A largely helical surface that mixes leucines and phenylalanine with glutamates and arginines poses a chemical problem: a binder must bury nonpolar side chains without stranding charged ones. The target is a metal-binding protein from Halobacteriales, possibly one domain of it, and the binder is a 94-residue minibinder. Every structure and binding outcome here is predicted, and none is measured.

Target: MQKTELLHLHSLFAELKRHLEREDAIDGPLEPYESMAVRPAHAHRSKDRHREATIELASTIADELAKNSKYADDGQVSTAAADG

Starting binder: MKKEQKNQKKRILKLILQILEKIIKKAKKKKKKAYKVVQFFSSSPPYSPHSIIIIAVSAIAYALKNDDDDDDNDDYELILLIAIIIIYEYFSSK

A model of the two together, with the target as the first chain:
Amino acid sequence: MQKTELLHLHSLFAELKRHLEREDAIDGPLEPYESMAVRPAHAHRSKDRHREATIELASTIADELAKNSKYADDGQVSTAAADG
Amino acid sequence: MKKEQKNQKKRILKLILQILEKIIKKAKKKKKKAYKVVQFFSSSPPYSPHSIIIIAVSAIAYALKNDDDDDDNDDYELILLIAIIIIYEYFSSK
Repeated sequence: MQKTELLHLHSLFAELKRHLEREDAIDGPLEPYESMAVRPAHAHRSKDRHREATIELASTIADELAKNSKYADDGQVSTAAADG
Repeated sequence: MKKEQKNQKKRILKLILQILEKIIKKAKKKKKKAYKVVQFFSSSPPYSPHSIIIIAVSAIAYALKNDDDDDDNDDYELILLIAIIIIYEYFSSK
């Protein structure tokens, strides 16, 4: 995939996240993604860094949406002991 | 924030069109097949909008994780096309 195409995907996911936040479908900062310090506007960052950030952002959006769907009154998030 | 919502929707549509332009050029003959797959998922069991978005972003993450500059990029292009159509339909239904 070309770097410019990847940057567009990264931007799309960042906008999707903001949209879902406005609809209260996801909540809070996306810590794994934010800790990477790679944003779509950082065009100088490497293609691999943007790929990793985009993958992480997608995974975090999916996790948050799944948590919201499972929100049928239980309300507790289990902490996983496994790394990775 | 009403002004920000309008600007956000405009940015999202622009990004989708840019991605679709590249992908449609490569997979023009696969477009009908991708749309049939999307319609099949939409008409089978009732999927929640969030469940379909989870599938779409996970599919793109999978494609990016397995993206290689080898000959077999055709599968990843179809996956991307299907996922992008799903995201587009989600915003169109709003």

Each round edits the baseline, the best binder so far. Residues are the binder's unless marked as the target's.

Round 1 changes Glu4 to Met, Gln8 to Leu, Asp67 to Glu and Tyr76 to Lys. Glu4 pairs with target Arg22, Gln8 hydrogen-bonds to target Glu15's backbone, Asp67 pairs with target Arg51, and Tyr76 has no steady partner. Following these edits, predicted binding is essentially unaltered, and the baseline stays. Those polar links vanish, perhaps offset by packing, as Met4 lies against target Arg22.

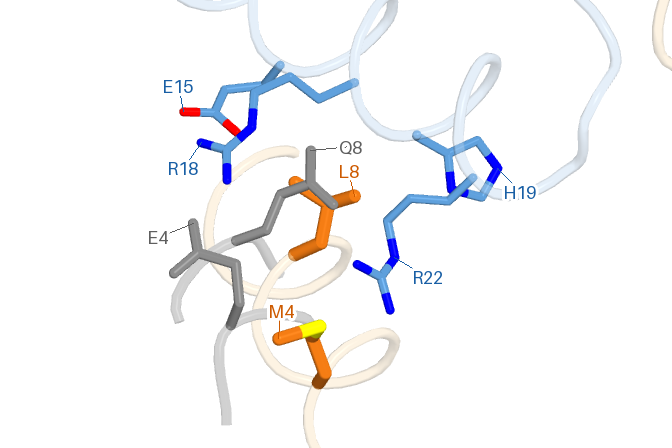
Gln8 to Leu and Glu4 to Met near target Glu15, Arg18, His19 and Arg22, with old side chains gray, new ones orange and target residues blue. Here and below, any dashes link polar atoms that lie close in one sampled model; the discussion ignores those that don't recur across predictions.

Round 2 changes Gln5 to Lys, Gln8 to Asp and Leu15 to Arg in helix 1, and Val57 to Ile in helix 3. Gln5 grazes target Arg22, Leu15 touches target Ser11 and Leu12, and Val57 touches target Phe13 and Ala62. The variant is predicted to bind more avidly and becomes the baseline. Asp8 pairs with target Arg22, Arg15 pairs with target Glu15, and the larger Ile57 also reaches target Leu16 and Ala58. Charge matching and fuller packing may both contribute.

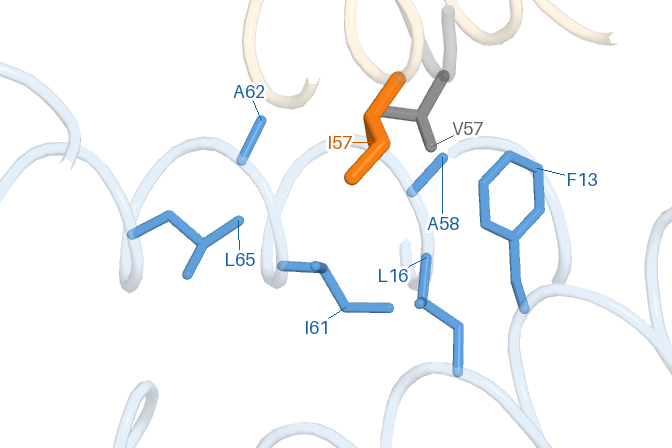
Val57 to Ile near target Phe13, Leu16, Ala58 and Ala62.

Round 3 changes Glu4 to Trp, Ile16 to Tyr and Ile54 to Phe. Glu4 now only brushes target Arg22, Ile16 touches target Leu12, and Ile54 touches target Leu65 and Tyr71. In silico, affinity declines sharply. Trp4 finds no partner, Phe54 trades target Tyr71 for Ala62, and Asp8 loses its packing. The rings may fit poorly.

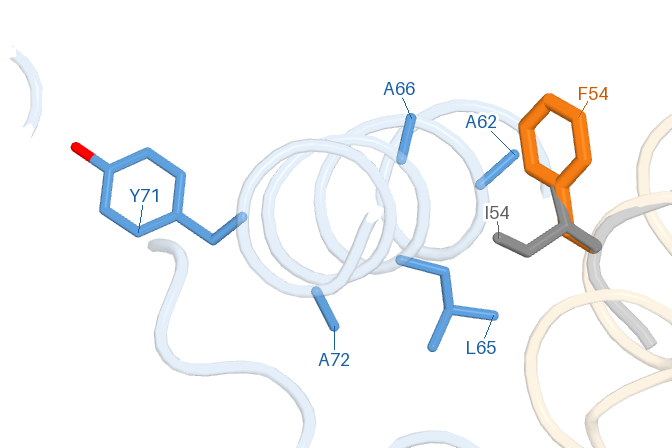
Ile54 to Phe near target Ala62, Leu65 and Tyr71.

Round 4 changes His50 to Trp, Ile54 to Met, Leu64 to Lys and Phe91 to Leu. His50 rests on target Lys70 and Tyr71, Leu64 on target Met1, Leu6, Thr54 and Ile55, and Phe91 on target Leu16 and His19. The modelled association is far weaker, with no reliable placement. Putting a charge in Leu64's largely nonpolar niche is one plausible cause.

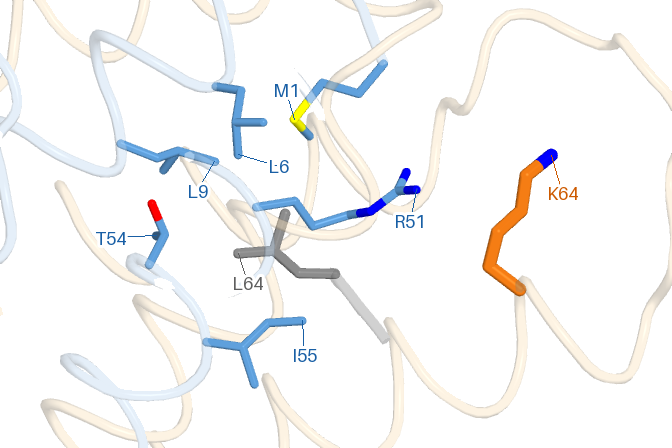
Leu64 to Lys, overlaid on the earlier pose, near target Met1, Leu6, Thr54 and Ile55.

Round 5 changes Lys9 to Met, Ile54 to Lys, Lys65 to Arg and Phe91 to Leu. Lys9 lies against target His19, and Lys65 against target Ile55. For predicted binding, the set is detrimental. Arg65 and Leu91 keep their partners, but Met9 only skims the surface and Lys54 loses target Tyr71, suggesting poorer packing.

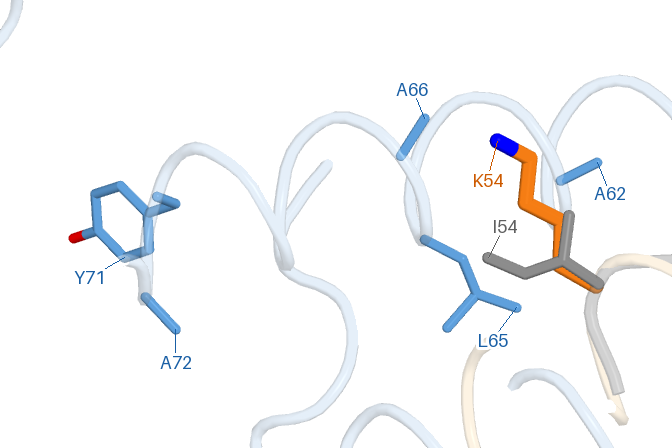
Ile54 to Lys near target Leu65 and Tyr71.

Round 6 changes Lys65 to Tyr, Asp69 to Ser, Ile84 to Val and Phe91 to Met. In the loop, Asp69 pairs with target Lys47 and Arg51, while Ile84 grazes target Leu9. Computed affinity turns out lower. Val84 reaches target Leu12, but Ser69 keeps only a backbone bond to target Met1. Losing the salt bridges with nothing in their place may contribute.

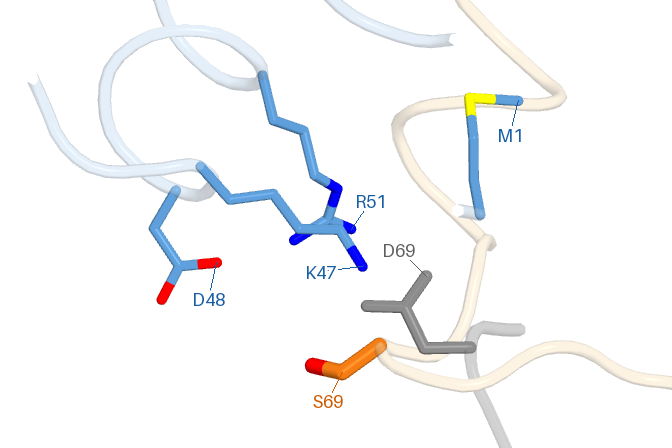
Asp69 to Ser near target Met1, Lys47 and Arg51.

Round 7 changes Ile54 to Met, Ala61 to Gly and Phe91 to Thr. Ala61 sits lightly against target Ile55, Ala58 and Ser59. Following these edits, predicted binding is greatly reduced, and the complex has no dependable geometry. Glycine may loosen helix 3, while threonine offers less nonpolar surface than phenylalanine.

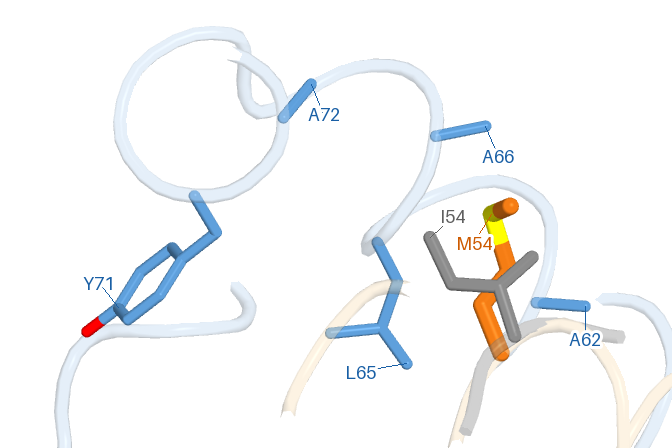
Ile54 to Met near target Leu65, Ala66 and Tyr71.

Round 8 changes Ile53 to Glu, Ile60 to Leu and Asp67 to Ser. The isoleucines touch target Tyr71 and Phe13 respectively, and Asp67 engages target Met1 and Arg51. The variant is expected to bind far less avidly. No trustworthy arrangement emerges, so altered aromatic packing and a lost charge pair are only candidate explanations.

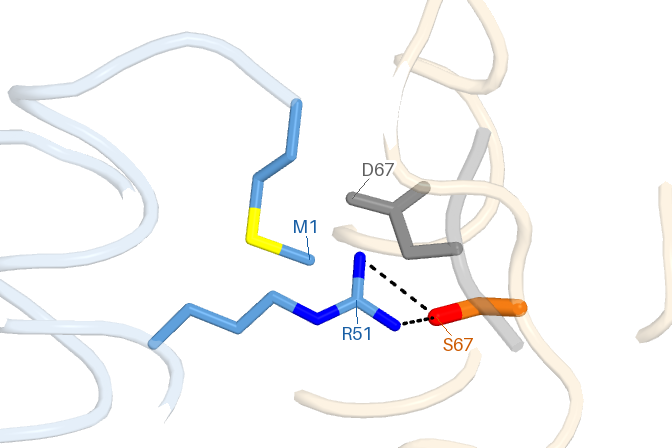
Asp67 to Ser near target Met1 and Arg51.

Round 9 changes Glu4 to Tyr, Ile16 to Arg, Ile57 to Met and Leu80 to Ile. Ile16 touches target Leu12, Ile57 sits by target Phe13, and Leu80 touches target Met1. In silico, affinity declines. Arg16 pairs with target Glu15 and Met57 trades target Ala62 for Ile61, but the binder shifts and Asp8 loses its packing. The new salt bridge apparently cannot compensate.

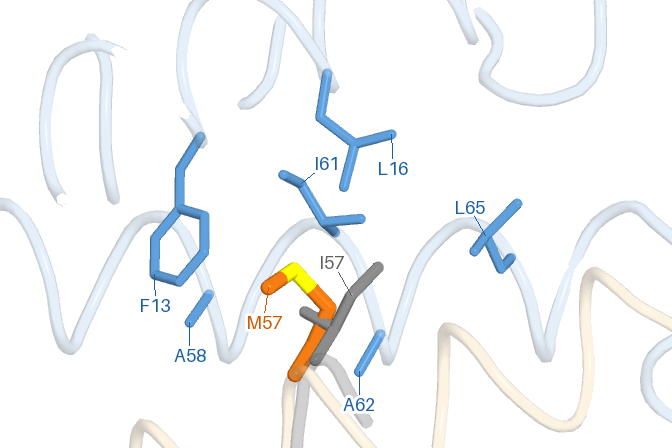
Ile57 to Met near target Phe13, Leu16, Ile61 and Ala62.

Round 10 changes Glu4 to Met, Asp8 to Arg, Ile12 to Glu and Asp69 to Leu. Asp8 pairs with target Arg22, Ile12 touches target Glu15, Leu16 and His19, and Asp69 holds target Lys47 and Arg51. The modelled association is stronger, making this the baseline. Glu12 takes over the bridge to target Arg22 and hydrogen-bonds to target His19, perhaps outweighing Arg8's like charge nearby. Leu69 packs along target Lys47 and Arg51, whose long side chains offer nonpolar surface.

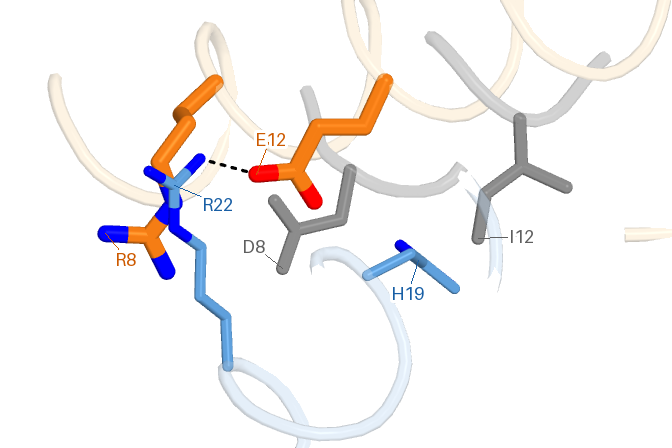
Ile12 to Glu and Asp8 to Arg near target His19 and Arg22, with the old binder overlaid on the new pose.

Round 11 changes Glu12 to Leu, Leu69 to Lys and Asp70 to Glu. Glu12 and Leu69 hold the contacts just described, and Asp70 pairs with target Lys47. For predicted binding, the set is detrimental. Leu12 packs against target Glu15, Leu16 and His19 but cannot supply the polar bonds, and both edited loop residues disengage. Either loss could matter.

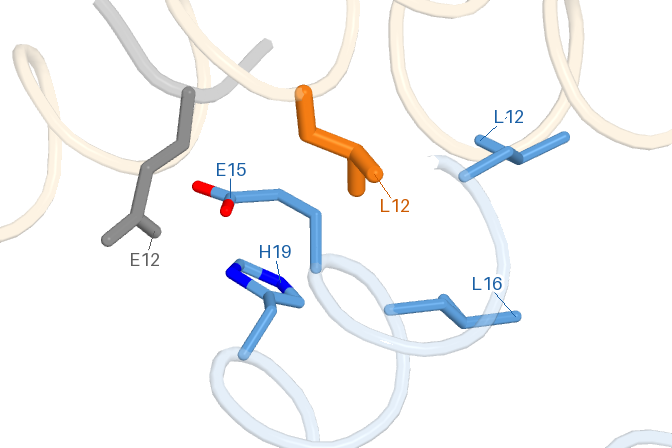
Glu12 to Leu near target Glu15, Leu16 and His19, with the old binder overlaid on the new pose.

Round 12 changes Arg15 to Lys, Ile19 to Val, Leu64 to Phe and Asp70 to Glu. Arg15 pairs with target Glu15, Ile19 touches target Ser11, Leu12 and Glu15, and Leu64 touches target Met1, Thr54 and Ile55. Computed affinity turns out much lower, with no credible binding mode. Each edit preserves chemical class, suggesting that shape and reach matter.

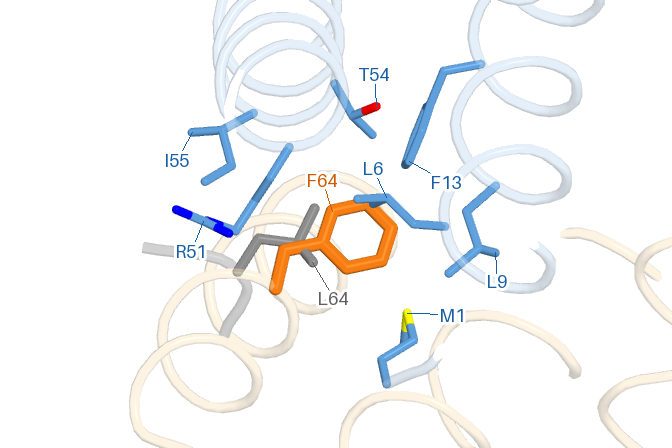
Leu64 to Phe near target Met1, Leu9, Thr54 and Ile55.

Round 13 changes Ser58 to Lys, Glu77 to Asp and Leu80 to Thr. Ser58 grazes target Ala62, Glu77 has no steady partner, and Leu80 brushes target Met1 and Leu9. Following these edits, predicted binding is enhanced, and the variant becomes the baseline. Lys58 settles on target Ala62 and Thr80 on target Leu9. Lys26 and Tyr76 newly engage target Glu5, and Asp72 bonds to target Gln2, so the benefit may be partly indirect.

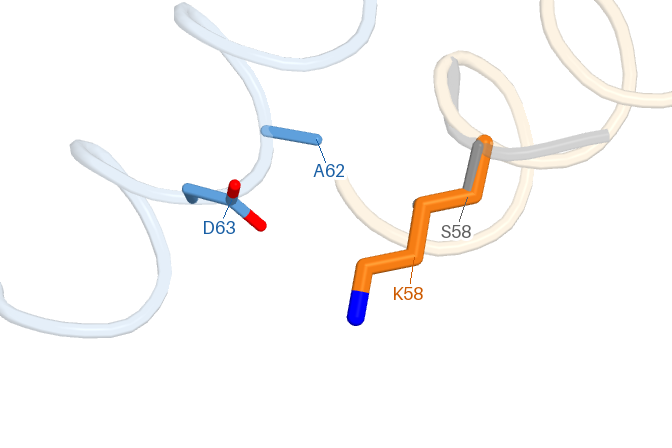
Ser58 to Lys near target Ala62 and Asp63.

Round 14 changes Arg8 to Gln, Lys22 to Phe, Ile57 to Val and Leu64 to Gln. Arg8 touches target Arg22, Lys22 touches target His8, and the other two occupy nonpolar patches. The variant is predicted to bind far less avidly. Val57 loses target Leu16 and Ala62, Gln64 loses target Thr54, and Lys26's salt bridge disappears. Thinner hydrophobic packing is a plausible cause.

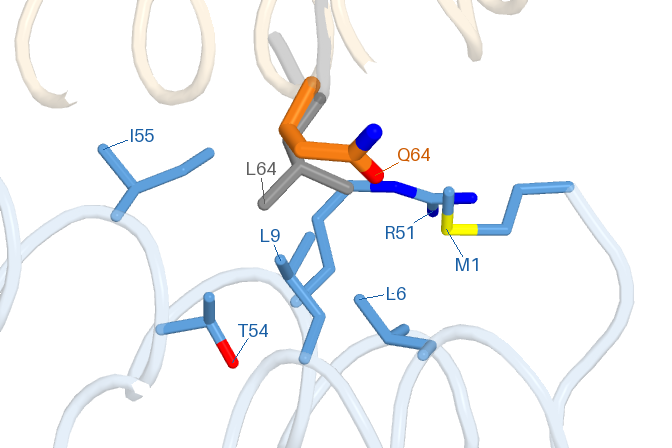
Leu64 to Gln near target Met1, Leu9, Thr54 and Ile55.

Round 15 changes Lys22 to Arg, Asp68 to Pro and Phe91 to Met. The old residues touch target His8, Met1 (faintly) and Leu16, respectively. In silico, affinity declines. Those contacts persist and Met91 adds target His19, so the contacts do not explain the drop.

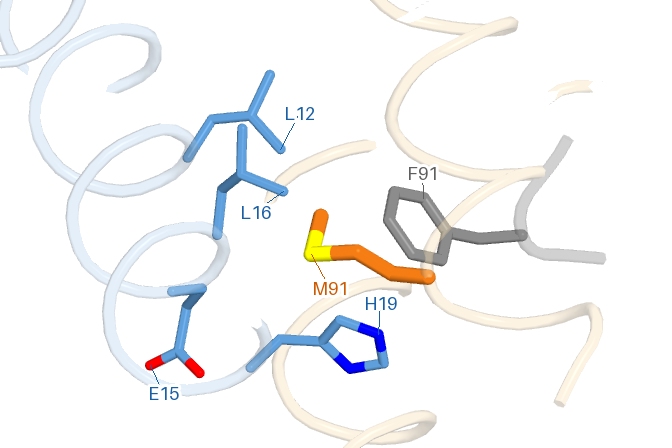
Phe91 to Met near target Leu16 and His19.

Round 16 changes Arg15 to Ala, His50 to Ile, Asn73 to Glu and Ile84 to His. Arg15 pairs with target Glu15, His50 touches target Lys70 and Tyr71, Asn73 skims target Met1 and Gln2, and Ile84 skims target Leu9 and Leu12. The modelled association is far weaker. The binder shifts, and among the edited residues only Ile50 keeps a partner, target Tyr71. Losing Arg15's salt bridge may help unseat helix 1.

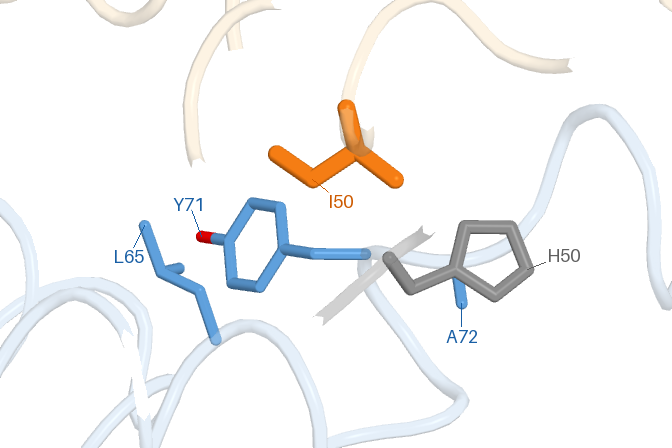
His50 to Ile near target Leu65 and Tyr71, with the old binder overlaid on the new pose.

The best design carries the edits of rounds 2, 10 and 13. It has a confidently modelled interface and is predicted to bind far better than the start.

Best binder: MKKMKKNRKKRELKRILQILEKIIKKAKKKKKKAYKVVQFFSSSPPYSPHSIIIIAIKAIAYALKNDDLDDDNDDYDLITLIAIIIIYEYFSSK

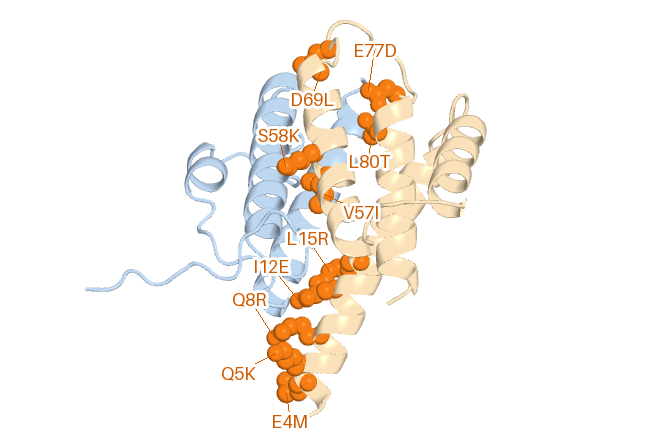
The final complex, with the target pale blue, the binder pale orange and side chains that differ from the start as orange spheres.

Because edits always come in groups, no single preference is isolated. The predictions favor aliphatic side chains along helix 3: Ile54 against target Leu65 and Tyr71, Ile57 and Ile60 against target Phe13, and Leu64 against target Leu9 and Ile55. Ile16, Ile19 and Phe91 cover target Leu12 and Leu16 between them. Around this packing, the predictions favor complementary charges: Glu12 for target Arg22 and His19, Arg15 for target Glu15, Lys9 for target Glu23, and Lys26 for target Glu5. The loop contributes Leu69 along target Lys47 and Arg51, with backbone bonds to the target's amino terminus.

The predictions argue against charged, polar or aromatic replacements at binder position 64, and against reshaping Ile54 or Ile57. Every variant that replaces Phe91 or Arg15 also fares worse, so similar chemistry alone is no assurance of a fit.